# Lecture Notes: A Nanobody Interface, Edit by Edit

The target is the Reductase C-terminal domain-containing protein from Sphingopyxis, shown here as: MLNGANANARTAMAGISSGANELSLRGDPATGAFSVFCFRDRRLLAVESVNRPQDQRAARKLILTQGLTPDQARDEDADLRAITAVRQECIGA

The starting binder, a nanobody with residues numbered sequentially along the chain, is: QVQLQESGGGLVQPGGSLRLSCAASGTFSDFIYLGWYRQAPGKERELVASISLLGSQNYAESVEGRFTISRDNVKNTLYLQMNSLKPEDTAMYYCRDWIRSSWGQGTQVTVSS

Folding the sequences together gives this model.
Amino acid sequence: MLNGANANARTAMAGISSGANELSLRGDPATGAFSVFCFRDRRLLAVESVNRPQDQRAARKLILTQGLTPDQARDEDADLRAITAVRQECIGA
Amino acid sequence: QVQLQESGGGLVQPGGSLRLSCAASGTFSDFIYLGWYRQAPGKERELVASISLLGSQNYAESVEGRFTISRDNVKNTLYLQMNSLKPEDTAMYYCRDWIRSSWGQGTQVTVSS
């Protein structure tokens, strides 16, 4: 829930969350910095963020490429930019 | 852990209105993704309406135009305004926090003449 205590919170949305049937939380709402990744049948539909511009910078590409899983979305150790650029690192064989 | 308590149900004539409330209580009062579900006797629970983190609303086709979901972030309360009620809206209504997968105990809505 958005809380009035974070009156200067920066919010942003990529995609459209209508029809979502699975959500992954990235970040911690108690800190005021988090994103909700909205999936339908493991297909990423939307990312809604509070004070996490880094998630939003990756979001449109993640939605287009569909390389992100719900588990990766909730794993704060996963590098979302690297996932969108997987051909550069994971394939660099 | 968030605890959810529904209220506002009752018996109403067809065409009538009710407003359901879902109040949060417990250790934390943060709702991220909230929804109203309903379950008629002998049927599965179905999503009626939801409101996303940033306020985007989603409705089941059967209630669109008649029901309105909203929330009050100061009171940590979710509402469902139900207008133009029909007998087929008769069900136990539940609120749910999608992230924590919590359910309330439900509030009965009965629409009959």

Every structure and every outcome below is computed by a predictive model; none has been tested at the bench.

## The CDR2 loop

Carrying L54F, the binder is predicted to bind like the incumbent, which at this point is the starting design. Leu54 sits in CDR2, the second of the binder's three variable loops. The edit exchanges one hydrophobic side chain for a larger, aromatic one. The model settles on no reliable placement for either version, so there are no contacts to compare and no structural reason to offer. The incumbent stays.

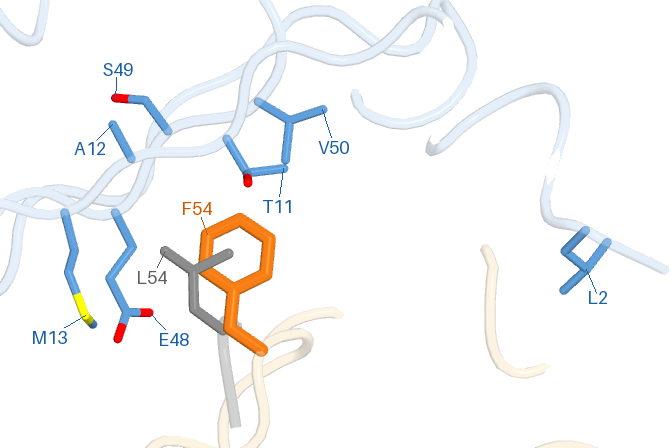
Close-up of L54F with target residues Leu2, Thr11, Ala12, Met13, Glu48, Ser49 and Val50; the old side chain is gray, the new one orange and the target's residues blue. Only one of the repeated predictions is pictured each time, with dashes for its possible hydrogen bonds; the discussion ignores those that don't recur across predictions.

If S56F is introduced into the binder, binding to the target is predicted to stay about the same. Ser56 is also in CDR2, two residues further along. Serine is small and polar, phenylalanine large and greasy, so this is a drastic change of chemistry. Even so, the binder's position on the target remains unsettled before and after, and the contacts cannot say why so large a change matters so little. The starting design is still the incumbent.

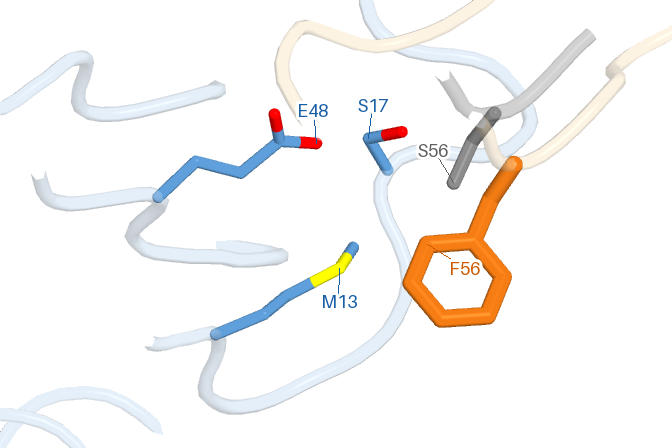
Close-up of S56F with target residues Met13, Ser17 and Glu48.

Under L53H, the interface with the target is predicted to become weaker. This CDR2 edit replaces a purely hydrophobic side chain with a polar aromatic ring that can carry a positive charge. Neither version has a dependable pose. One cautious inference is that position 53 prefers a greasy side chain, but no modelled contact is available here to support it. The edit is dropped.

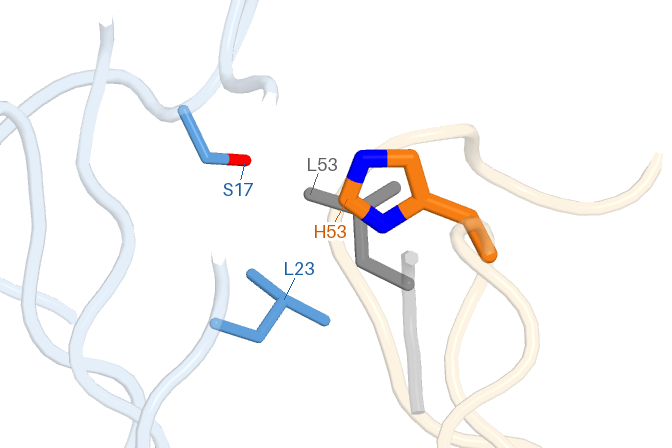
Close-up of L53H, the old binder laid onto the new pose, with target residues Ser17 and Leu23.

Carrying S52H, the binder is predicted to bind worse than the incumbent. Ser52, again in CDR2, is small and polar; histidine is polar too, but much bulkier. Size may therefore be the problem, though that is only an inference, since the model gives no trustworthy contacts for either residue. The starting design carries on unchanged.

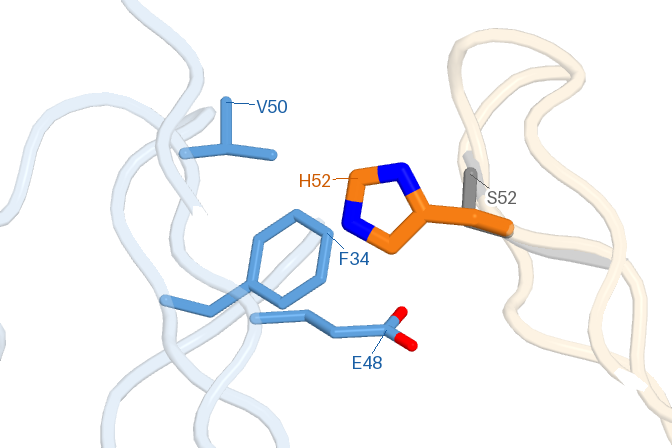
Close-up of S52H, the old binder laid onto the new pose, with target residues Phe34, Glu48 and Val50.

If N58E is introduced into the binder, binding to the target is predicted to improve. Position 58 lies at the far end of CDR2. Asn58 has no reliable contacts, whereas Glu58 lies against the target's Ser18 and its side chain hydrogen-bonds to the backbone of Gly19. Glutamate is longer than asparagine and negatively charged, which probably suits this small, polar loop of the target. The edit is kept, and the N58E binder becomes the incumbent.

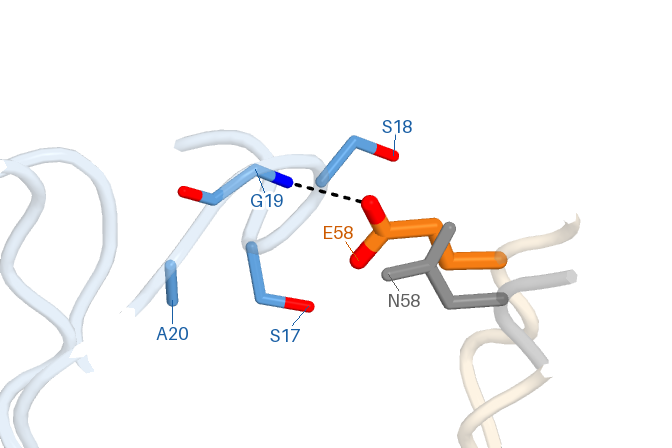
Close-up of N58E with target residues Ser17, Ser18, Gly19 and Ala20.

Under D30N/L53I, the interface with the target is predicted to become weaker. In the incumbent, Asp30, in CDR1, only grazes the target's Asn3. Leu53 does far more: it lies against Leu2, Phe34, Val36 and Glu48 of the target, and its backbone hydrogen-bonds to Glu48. With both edits in place, neither residue keeps a dependable position. Isoleucine is as hydrophobic as leucine but branches closer to the backbone, so a poorer fit at 53 is plausible. Because the edits arrive together, the loss cannot be assigned to either. The N58E binder remains the incumbent.

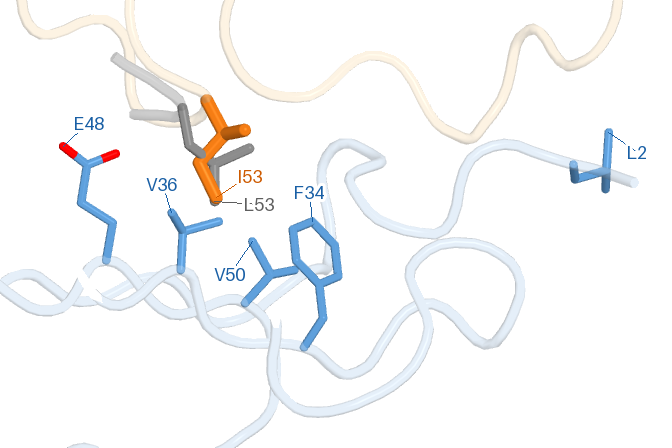
Close-up of L53I with target residues Leu2, Phe34, Val36, Glu48 and Val50.

## CDR1, CDR3 and the target's first residues

Carrying I32L, the binder is predicted to bind better than the incumbent. Ile32, in CDR1, has no lasting contact with the target. Leu32 rests against Met1, the target's first residue, and the two share a backbone-to-backbone hydrogen bond. Nearby, Phe31 now meets the target's Asn6, and the backbone of Leu53 also bonds to that of Met1. Isoleucine and leucine match in size and polarity, so the difference probably lies in the shape of the side chain. I32L joins N58E in the new incumbent.

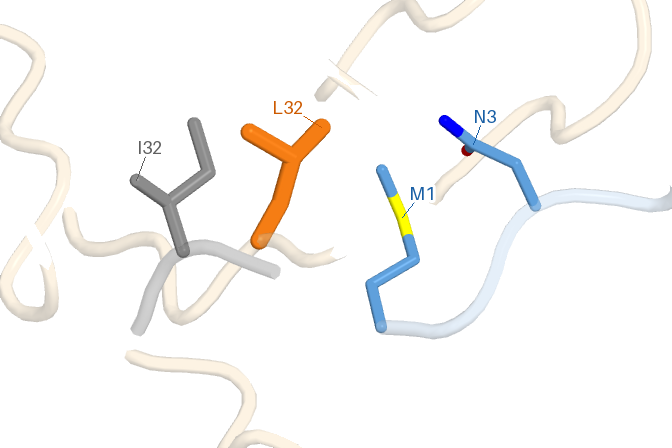
Close-up of I32L with target residues Met1 and Asn3.

If I99S is introduced into the binder, binding to the target is predicted to weaken greatly. Ile99 belongs to CDR3, the third variable loop, and makes only light contact with the target's Leu25, Pro29 and Phe34. Those neighbors are all nonpolar, so a small, polar serine is probably a poor replacement, and the model finds no settled pose for it. Still, such light contacts do not fully account for so large a loss. The incumbent is unchanged.

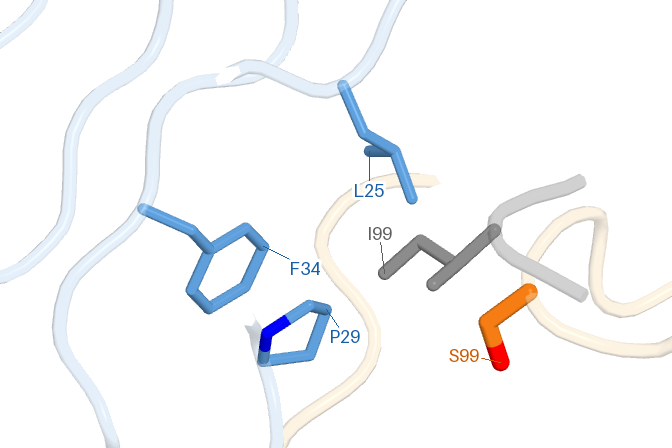
Close-up of I99S, the variant laid onto the earlier design's pose, with target residues Leu25, Pro29 and Phe34.

Under F28S, the interface with the target is predicted to become stronger. Residue 28, at the start of CDR1, has no lasting contact with the target either as phenylalanine or as serine. Elsewhere, contacts are actually lost: Leu32 and Leu53 give up their backbone bonds to the target's Met1, and Arg71, in the framework, no longer rests against that residue. The contacts therefore do not explain the gain, and it is better to say so than to invent a cause. F28S joins I32L and N58E in the incumbent.

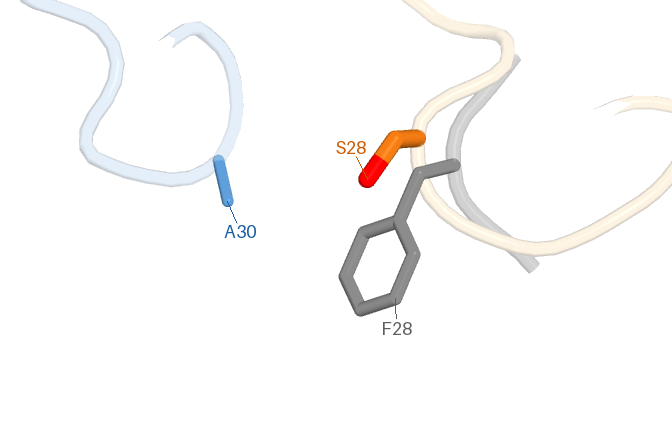
Close-up of F28S with target residue Ala30.

## CDR2 beside Glu48

Carrying L54N, the binder is predicted to bind far worse than the incumbent. Leu54 now has a defined role: its side chain lies against the target's Leu2, Thr11 and Glu48, and its backbone hydrogen-bonds to Glu48. Asparagine is similar in size but polar, so it probably gives up hydrophobic contact here, and the model no longer places the residue with any assurance. Leu54 stays.

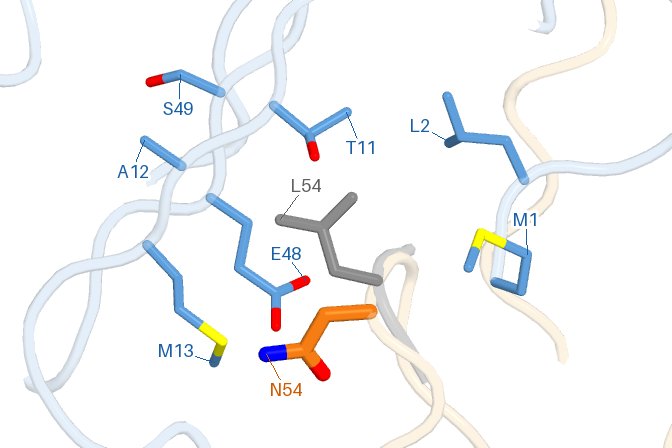
Close-up of L54N, the variant laid onto the earlier design's pose, with target residues Met1, Leu2, Thr11, Ala12, Met13, Glu48 and Ser49.

If L32Q/S52V is introduced into the binder, binding to the target is predicted to weaken greatly. In the incumbent, Leu32 brushes the target's Asn3, while Ser52 hydrogen-bonds to Glu48. Valine's side chain cannot form a hydrogen bond, so losing that link is a likely part of the damage. Glutamine at 32 is also a change from hydrophobic to polar, however, and the two effects cannot be separated. Neither new residue has a reliable position, and both edits are discarded.

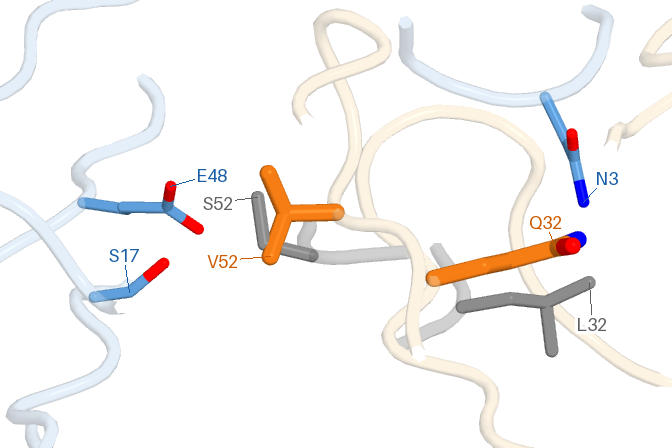
Close-up of S52V and L32Q, the variant laid onto the earlier design's pose, with target residues Asn3, Ser17 and Glu48.

Under D30H/L54Y, the interface with the target is predicted to become much weaker. Asp30 touches the target's Leu2, Asn3 and Ala5 only lightly, while Leu54 holds its place against Leu2, Thr11 and Glu48, with its backbone bonded to Glu48. Tyrosine is bulkier than leucine and carries a polar hydroxyl, so it may fit poorly there. The swap of a negative aspartate for histidine could matter as well, and nothing here separates the two. The incumbent holds.

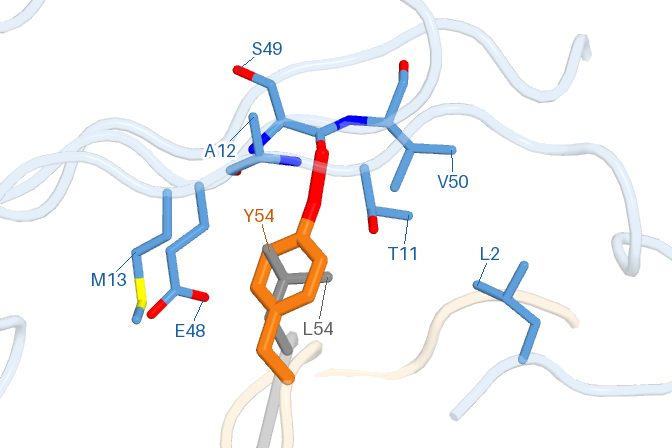
Close-up of L54Y with target residues Leu2, Thr11, Ala12, Met13, Glu48, Ser49 and Val50.

## Where CDR1 and CDR2 meet the strands

Carrying Y33R, the binder is predicted to bind far worse than the incumbent. Tyr33, in CDR1, lies against the target's Leu23, Val36 and Cys38. Arg33 instead hydrogen-bonds to Ser17 and forms a salt bridge with Glu48. Leu32, Leu34 and Leu53 also pick up contacts, with Met1, Met1 and Val36 respectively. In exchange, Ser52 and the backbone of Leu54 lose their hydrogen bonds to Glu48, and Leu53 moves away from it. A charged side chain probably suits this largely nonpolar patch badly, and the new salt bridge does not make up for it. Tyr33 stays.

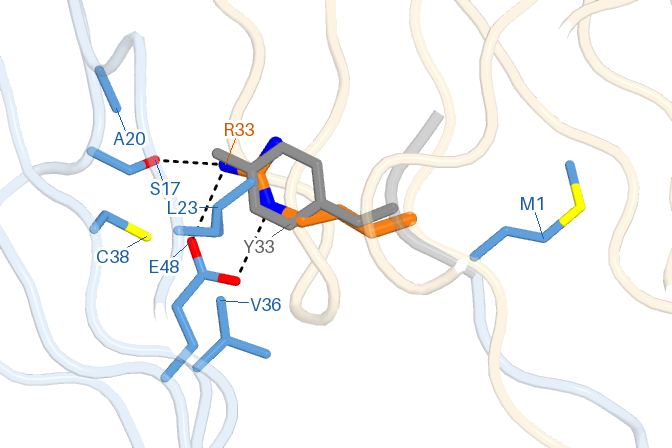
Close-up of Y33R with target residues Met1, Ser17, Ala20, Leu23, Val36, Cys38 and Glu48.

If L54F is introduced into the binder, binding to the target is predicted to weaken greatly. The same edit made no clear difference in the starting design, but the incumbent is now a different binder. Phe54 touches more of the target than Leu54 does, adding Met13, Ser49 and Val50 to Leu2, Thr11 and Glu48. What disappears is the backbone hydrogen bond to Glu48. The larger ring may crowd this site, so more contacts need not mean a better interface. Leucine is retained.

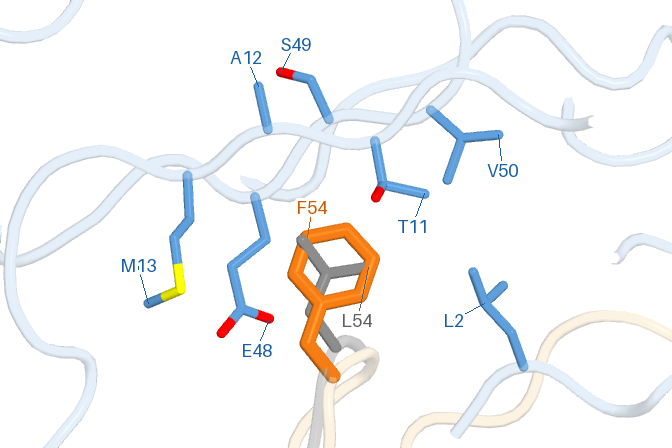
Close-up of L54F with target residues Leu2, Thr11, Ala12, Met13, Glu48, Ser49 and Val50.

Under F31N/E58R, the interface with the target is predicted to become much weaker. Phe31, in CDR1, lies against the target's Leu2, Asn6, Gly32, Phe34 and Val50; Glu58 still contacts Ser18 and bonds through its side chain to the backbone of Gly19. Asparagine lacks the hydrophobic ring, and arginine reverses the charge at 58. Either change could plausibly do harm, and both residues lose their settled positions. The pair cannot be untangled, and the incumbent remains.

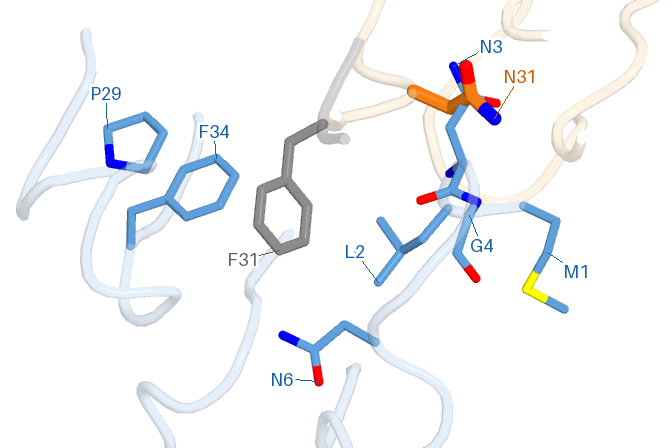
Close-up of F31N, the variant laid onto the earlier design's pose, with target residues Met1, Leu2, Asn3, Gly4, Asn6, Pro29 and Phe34.

Carrying Y33P/L53I, the binder is predicted to bind far worse than the incumbent. Tyr33 meets the target's Leu23, Val36 and Cys38, and Leu53 meets Leu2, Phe34 and Glu48 while its backbone bonds to Glu48. Proline has no aromatic ring, so it probably cannot replace tyrosine's broad contact. L53I again comes with a partner, so its own share of the loss stays unknown. Neither edit is carried forward.

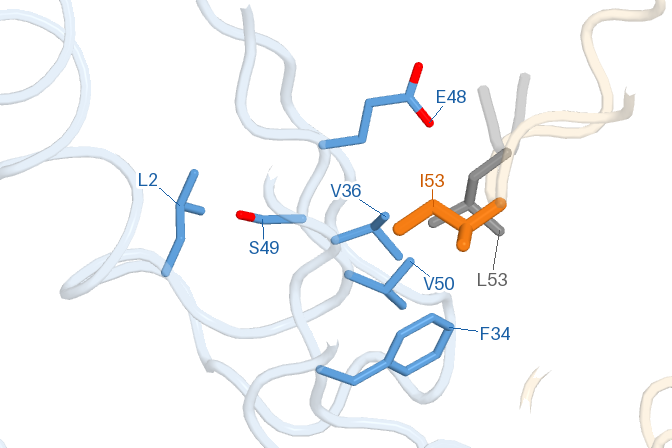
Close-up of L53I with target residues Leu2, Phe34, Val36, Glu48, Ser49 and Val50.

## CDR2 and CDR3 at the loop and Leu23

If S56Q/W98F is introduced into the binder, binding to the target is predicted to improve greatly. Ser56 only skims the target's Met13, Ser17 and Glu48. Gln56 lies against Met13 and Ile16, and its side chain hydrogen-bonds to Glu48 and to the backbone of Gly15 and Ser17. In CDR3, Trp98 touches Ala20, Asn21 and Leu23, while the smaller Phe98 keeps only Leu23. The longer, polar glutamine is the likelier source of the gain, but no variant tests either edit alone. Both are carried forward.

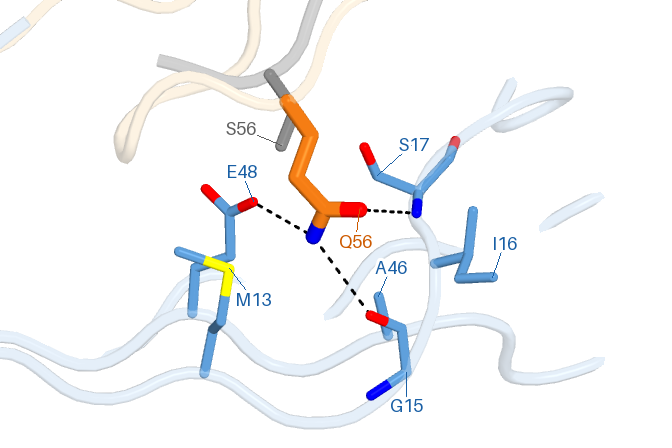
Close-up of S56Q with target residues Met13, Gly15, Ile16, Ser17, Ala46 and Glu48.

## The whole interface

That last variant is the overall best. It combines F28S, I32L, S56Q, N58E and W98F, and is predicted to bind far better than the starting design, with a pose the model now holds with confidence. Its sequence is: QVQLQESGGGLVQPGGSLRLSCAASGTSSDFLYLGWYRQAPGKERELVASISLLGQQEYAESVEGRFTISRDNVKNTLYLQMNSLKPEDTAMYYCRDFIRSSWGQGTQVTVSS

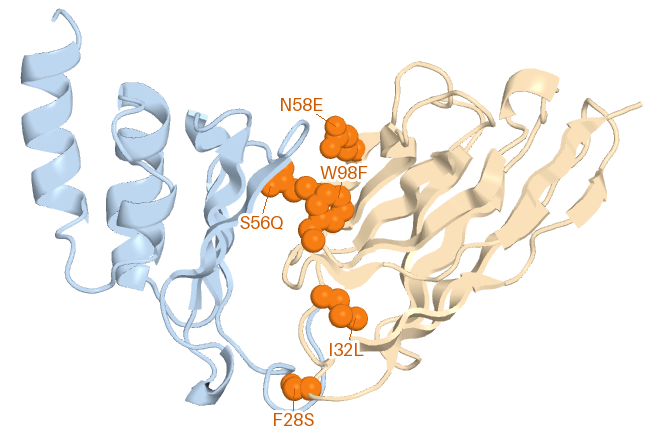
The whole final complex, with the target in pale blue, the binder in pale orange and the side chains that differ from the start as orange spheres.

The predictions favor a binder that meets this target mainly through CDR1 and CDR2, with a smaller contribution from CDR3. At the center, positions 53 and 54 want leucine. Both lie against the target's Leu2 and bond through their backbones to Glu48. Asparagine at 54 is clearly disfavored, and phenylalanine there ranges from neutral in the starting design to very harmful later. Histidine at 53 is predicted to hurt; isoleucine appears only in losing pairs, so the case against it is weaker.

Around Glu48 and the Gly15 to Gly19 loop, the predictions favor polar side chains of the right length. Serine at 52 bonds to Glu48, and histidine there is disfavored. Glutamate at 58 has the clearest support, because N58E is tested alone. Glutamine at 56 looks valuable for its several hydrogen bonds, though it shares its credit with phenylalanine at 98.

In CDR1, position 33 wants an aromatic side chain against Leu23, and arginine is a poor substitute even though it finds a salt bridge. Phenylalanine at 31 rests against Pro29 and Phe34, and its replacement by asparagine fails only alongside another edit. Leucine at 32 is favored over isoleucine, next to Met1. Asp30 bonds to Asn3 and Asn6 in the final model, but its replacements are never tested alone. Isoleucine at 99 should not give way to serine.

What to avoid, then, is polarity at the leucine positions, charge in place of Tyr33, and extra bulk at 54. Contact counting also deserves suspicion: F28S helps without touching the target, and L54F gains neighbors yet is predicted to bind worse in the later design.